# Side-chain replacements in a minibinder against a winged helix-turn-helix protein

The target was a winged helix-turn-helix domain-containing protein from an unclassified Polynucleobacter.

Target sequence: MMQYLSVFEALGNQTRLNAFNFIYRSGQNGARPKDIIEQYGLDSGTLDFHLKKLMAVNLITLRKGGTKGRYFPNQDLPKGLNQLFAEELLPH

Starting binder sequence: QSVKEVRRAARRLLKRSSRRNLRKIFAKMLSPLRSIKIEDEETREDMEEMKEPLSMLLDIIASGGDDDYDDDDDYGDDDDDDDDDDDDDDQ

Backbone model:
Amino acid sequence: MMQYLSVFEALGNQTRLNAFNFIYRSGQNGARPKDIIEQYGLDSGTLDFHLKKLMAVNLITLRKGGTKGRYFPNQDLPKGLNQLFAEELLPH
Amino acid sequence: QSVKEVRRAARRLLKRSSRRNLRKIFAKMLSPLRSIKIEDEETREDMEEMKEPLSMLLDIIASGGDDDYDDDDDYGDDDDDDDDDDDDDDQ
Repeated sequence: MMQYLSVFEALGNQTRLNAFNFIYRSGQNGARPKDIIEQYGLDSGTLDFHLKKLMAVNLITLRKGGTKGRYFPNQDLPKGLNQLFAEELLPH
Repeated sequence: QSVKEVRRAARRLLKRSSRRNLRKIFAKMLSPLRSIKIEDEETREDMEEMKEPLSMLLDIIASGGDDDYDDDDDYGDDDDDDDDDDDDDDQ
């Protein structure tokens, strides 16, 4: 029970949930912050704050390939969490 | 007890979001967990573990929290998410 509480608290923001879902859908290609900004009309500082929150609960990882990086879903996500997001069960 | 931790998490969320928004978010996650039929035993058990904290969060958020006169452990909230940091475009 408690292992998921911090995860759901972090996902308890619509912008953060949208960002995580975008990153999850990007899979092994990864997500650039600019693509997330364009999709949801965010500013870069707002997105950076939300991405830091997602990293703090180990939902995403950052990999750098230059001056800017890409964000990826954590490869060690619990199976139930993978199932929840893999099925596109959050369509809105 | 884990109930107290769930209540603290709900209070932190309510500081930043309306009950309406939080209910919408968590109901969207909880509804699929209740309706999906999974044959894989490990995945099903893990999904069952997710249902309880989501259901508890929703219950506290929906009920209005009028039972929380005894929360002397509210010092875990030190993250500052009002900061808007626009420094991601260096080059």

All structures and binding effects described here were computed rather than observed in an experiment.

## The acidic tail

In terms of binding the target, D83E presumably left the binder on par with the running best, at this point the starting design. Position 83 lay in the binder's acidic C-terminal tail, where neither aspartate nor the longer glutamate kept a steady contact with the target. The replacement was not retained.

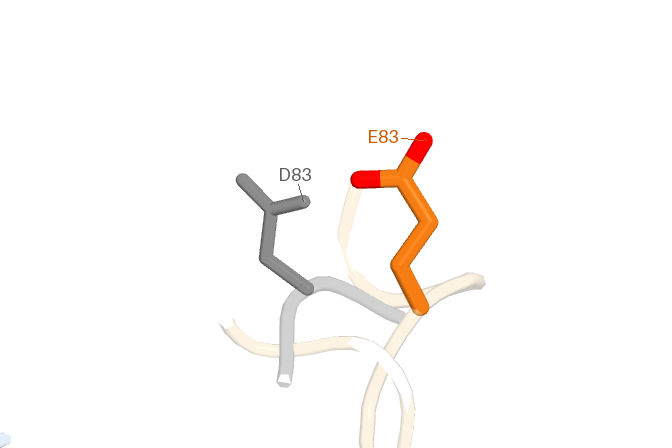
Close-up of D83E, with the old side chain gray and the new one orange; target residues, blue in these views, were too distant to be drawn here. In every panel, a dashed line is a polar contact in that particular model; the discussion ignores those that don't recur across predictions.

The neighbouring replacement was D84E, and its predicted consequence was that binding held. The aspartate had grazed target T46, whereas the glutamate grazed target F49. One marginal contact had been exchanged for another, and D84 was kept.

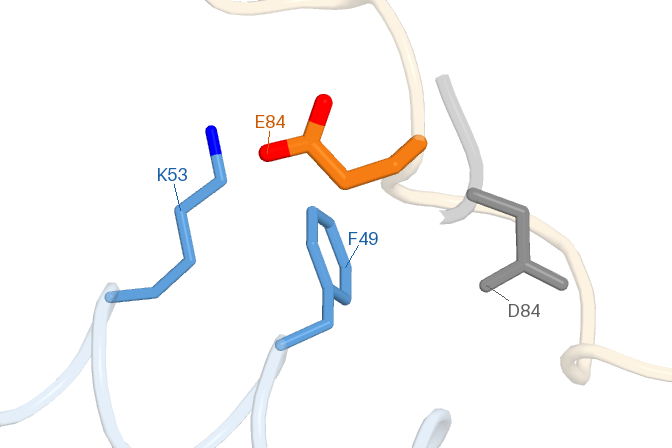
D84E with target F49 and K53, the old binder laid onto the new pose.

## The helical face and its margins

P53V, when compared with the running best, produced about equivalent modelled binding. In binder helix 3, proline had rested against target F8, while valine met target M1, Y4 and L5. Binder E49 gained packing and a backbone hydrogen bond with target M1, but binder M29, P32 and D46 lost their packing against target L11, L84 and G80, respectively. These gains and losses may have cancelled, and proline stayed.

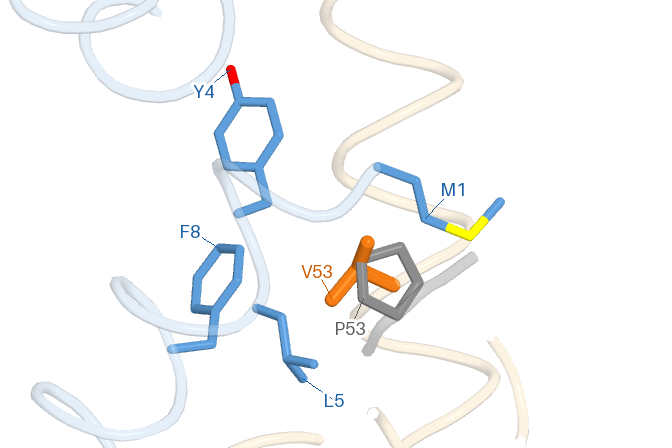
P53V with target M1, Y4, L5 and F8.

The consequence of K28F was greatly weakened binding in the prediction. The lysine, in binder helix 2, had only brushed target Q14, L89, L90 and H92. The mutant could not be placed reliably on the target, so its contacts offered no explanation. A rigid aromatic ring may have been hard to accommodate where a flexible, charged side chain had been. The mutant was discarded.

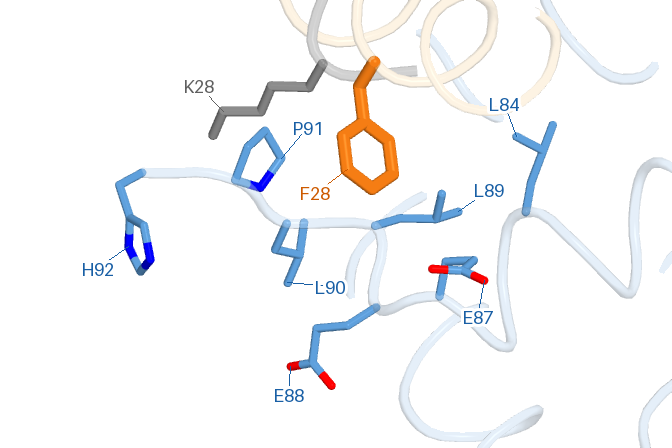
K28F with target L84 and the stretch from E87 to H92.

All told, the M47Q mutant was predicted to bind the target far more weakly. M47, in binder helix 3, had lain against target G80 and Q83, and with glutamine no dependable binding arrangement emerged. Glycine leaves room on a helix surface that a nonpolar side chain can cover. An amide is more costly to remove from water, which plausibly made it a poor substitute despite its similar length. Methionine was retained.

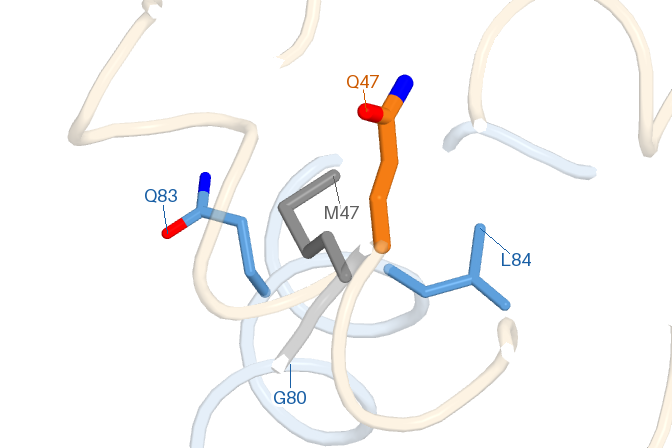
M47Q laid onto the earlier design's pose, with target G80, Q83 and L84.

Given T43I, the binder was expected to bind the target much as before. Threonine and isoleucine, both branched at the beta carbon, reached from helix 3 to the same target residues, K79 and Q83. The hydroxyl group thus appeared dispensable, but added nonpolar surface brought no evident benefit, and T43 remained.

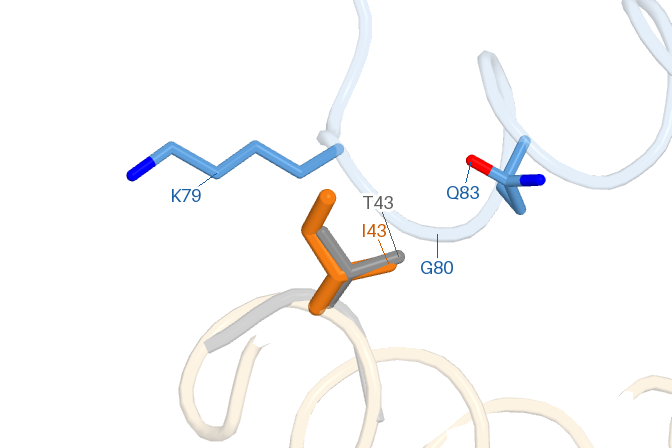
T43I with target K79, G80 and Q83.

As to predicted binding, E5S left the binder level with the running best. The glutamate in binder helix 1 had skimmed target M2 and L5, and serine kept only the slight contact with L5. The binder shifted on the target, and its P32 lost contact with target L89, without apparent cost. The replacement was not carried forward.

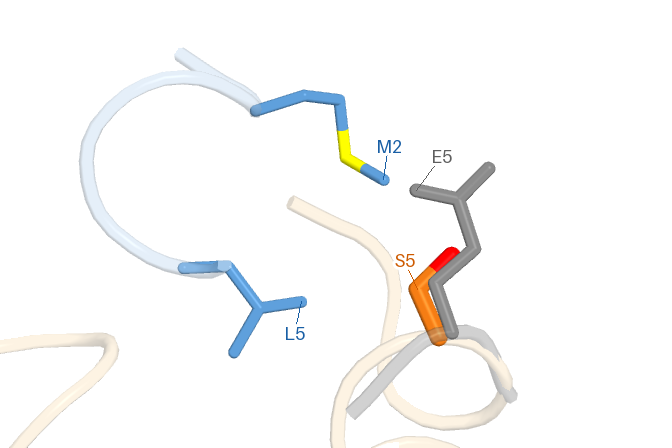
E5S with target M2 and L5.

For K28E, the computed result was that binding held. In place of the lysine's glancing contacts, glutamate settled against target P91, while binder M29 lost its packing with target L84. Since reversal of the charge was tolerated, the earlier result with phenylalanine probably reflected its bulk or nonpolar character more than the loss of a positive charge. K28 stayed in the running best.

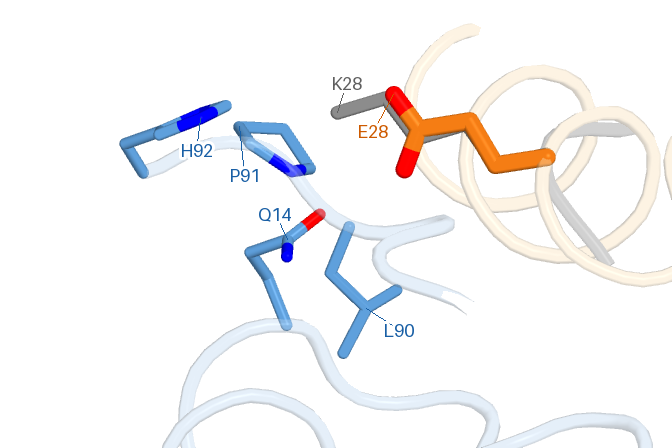
K28E with target Q14, L90, P91 and H92.

Set against the running best, D81A gave much the same predicted binding. This tail aspartate had made only faint contact with target F49, and alanine made no lasting contact at all. Removing a single charge from so acidic a segment seemed to matter little, and the mutant was set aside.

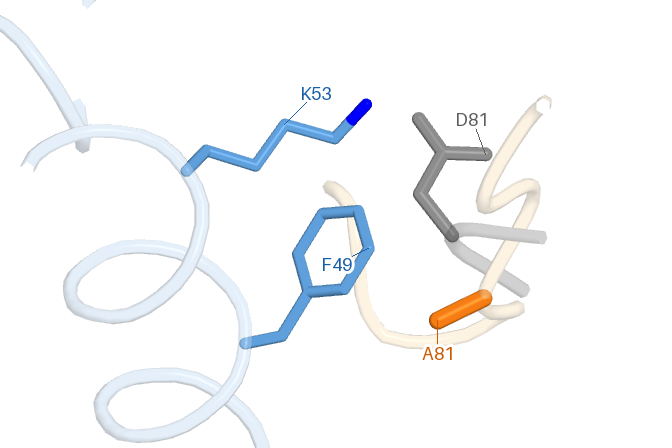
D81A with target F49 and K53.

## The target's C-terminal region and the binder's tail

The modelled consequence of P32N was preserved binding. Proline in binder helix 2 had contacted target L84 and L89, whereas asparagine lay against target E87. Binder K24, I25 and K28 gained contacts with target P91, L17 and L89, respectively, but binder D46 lost both its hydrogen bond and its packing with target Y4. The interface was rearranged with no clear net gain, and the replacement was not adopted.

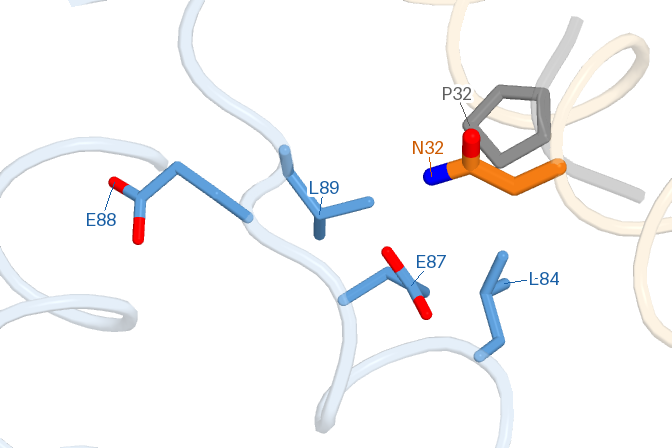
P32N with target L84, E87, E88 and L89.

On balance, the D46E mutant was computed to bind about as well as the running best. The aspartate in binder helix 3 had packed against target Y4 and G80, forming hydrogen bonds to Y4 and the G80 backbone. Glutamate instead bonded to the backbone of target K79 and G80, while binder M29 traded target L84 for L17. The longer acid had changed partners to no apparent advantage, so it was not kept.

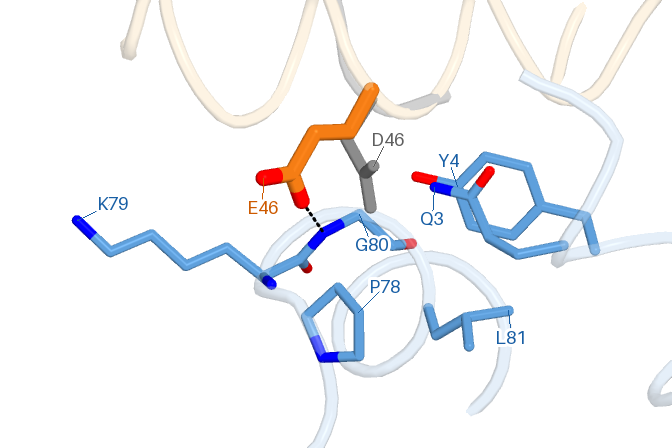
D46E with target Q3, Y4 and the stretch from P78 to L81.

With L33A, the binder was expected to bind the target far worse. Leucine in binder helix 2 had pressed against target L84, but alanine was too short to maintain any contact. The binder moved, its R12 gaining packing with target E9 and its E49 losing that with target Y4. The leucine probably supplied hydrophobic bulk that held helix 2 in position, and it was retained.

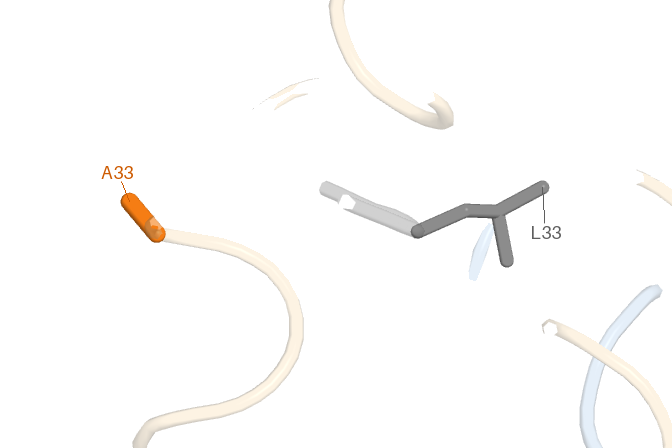
L33A, with the old binder laid onto the new pose and no target residue near enough to be drawn.

In terms of target binding, D80E presumably made the binder neither better nor worse than the running best. Neither acid at this tail position engaged the target steadily, so the extra methylene group had little to act on. The running best was unchanged.

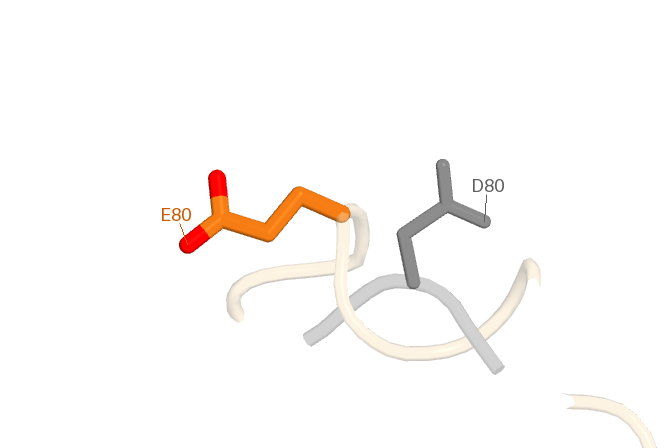
D80E, with the old binder superposed on the new pose and no target residue within drawing range.

For P32R, the prediction was that binding improved. Arginine kept the proline's contact with target L84 and lay against E87 in place of L89, while binder I36 gained a contact with target Q83. Asparagine had also reached E87 without benefit, so neither that contact nor the removal of proline from the helix seemed sufficient. The long arginine side chain may have suited the site by covering L84 while bringing a positive charge near the acidic E87 and E88, although no salt bridge was modelled. This mutant became the running best.

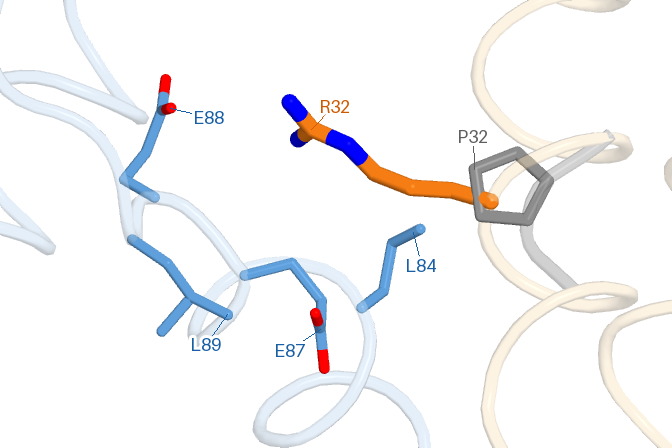
P32R with target L84, E87, E88 and L89.

D46Q, when compared with the running best that now carried R32, produced tighter predicted binding. Glutamine gave up the aspartate's contacts with target Y4 and formed hydrogen bonds to the backbone of target K79 and G80. The gain came even though binder E42 lost its salt bridge to target K79, and binder I36 and M50 lost contact with target Q83 and L84, respectively.

Glutamate had reached the same stretch of backbone without improvement, which suggested that length alone was not enough. A neutral amide may have been easier to bury there than a carboxylate, though the comparison was imperfect because D46E had been made without R32. D46Q was carried forward together with P32R.

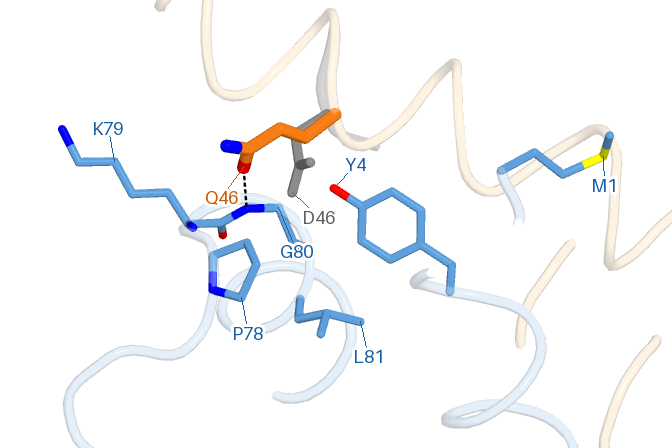
D46Q with target M1, Y4 and the stretch from P78 to L81.

The consequence of D80E, repeated in this new running best, was preserved binding in the model. Here the aspartate lightly touched target F49 and K53, and glutamate brushed only K53. Binder D81 also lost its packing against target F49, which again suggested that these tail contacts contributed little. D80 was kept.

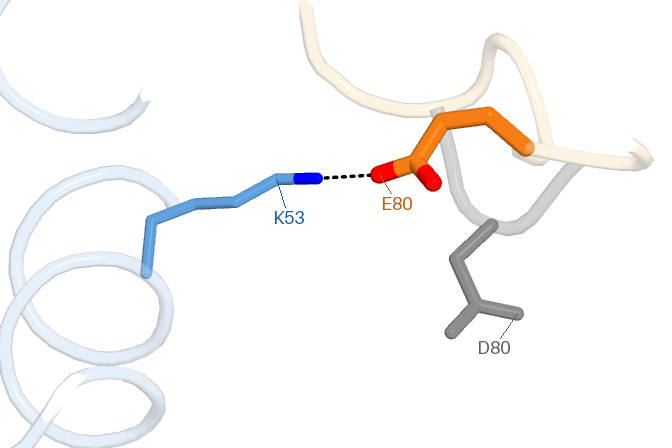
D80E with target K53, the old binder laid onto the new pose.

All told, the R32M mutant was predicted to bind the target much more weakly. In the running best, with Q46 present, binder R32 lay against target L84, E87 and L89 and formed hydrogen bonds to the backbone of L84, E87 and E88. Methionine kept the packing with E87 and L89 but lost L84 and could not donate those bonds. Binder K24, I25 and K28 all parted from target L90, although binder I36 gained target Q83 and E87.

The guanidinium group had plausibly helped to hold the target's C-terminal loop against helix 2. The lost hydrogen bonds may not explain the full size of the decline, since proline had lacked them too. Arginine was retained.

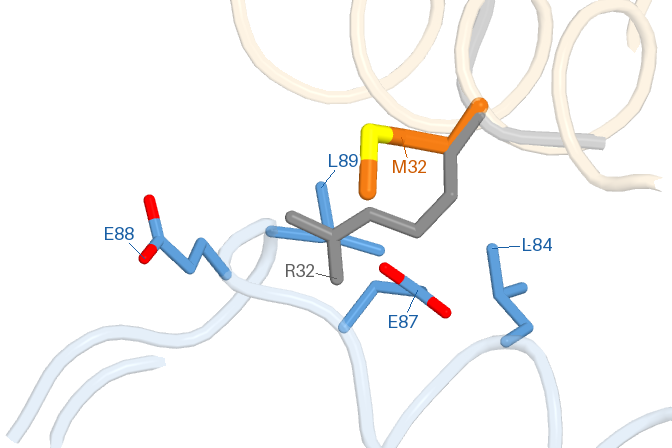
R32M with target L84, E87, E88 and L89.

## The interface as a whole

The best design overall carried P32R and D46Q. It was predicted to bind far better than the starting design, and its interface was modelled with confidence.

Final binder sequence: QSVKEVRRAARRLLKRSSRRNLRKIFAKMLSRLRSIKIEDEETREQMEEMKEPLSMLLDIIASGGDDDYDDDDDYGDDDDDDDDDDDDDDQ

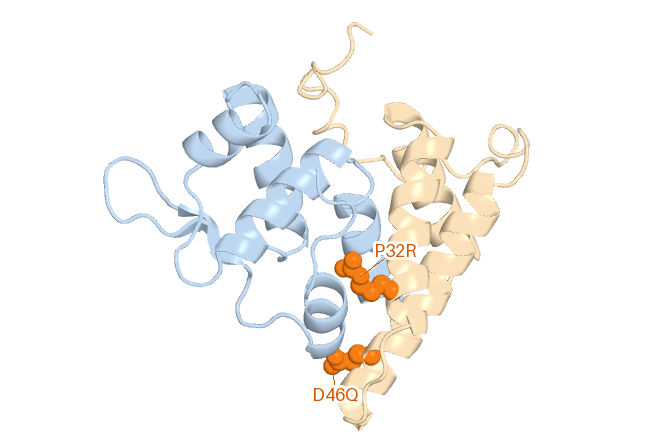
The whole final complex, with the target pale blue, the binder pale orange and the side chains changed by P32R and D46Q as orange spheres.

In this model, the target's N-terminal region was met largely by nonpolar side chains. Binder V6, A9 and L57 covered target L5, and binder F26, M29, M50, P53 and L54 surrounded target F8. Binder L13, L22, I25 and F26 lay over target G12, while binder R12 formed a salt bridge with target E9. Of these binder positions only 53 was varied, so the importance of the others was inferred from the structure alone.

The clearest preferences lay opposite target residues 79 to 90. There the predictions favoured substantial hydrophobic side chains at binder positions 33 and 47, with leucine against target L84 and methionine over G80 and Q83. Beside them they favoured long polar side chains able to bond to the target backbone: arginine at position 32 for L84, E87 and E88, and neutral glutamine at position 46 for K79 and G80.

They disfavoured shortening binder L33 to alanine, making position 47 polar with glutamine, replacing R32 with methionine, and placing phenylalanine at position 28, where either lysine or glutamate was tolerated. The replacements tried at binder positions 5, 43 and 53 and in the acidic tail made little difference to predicted binding.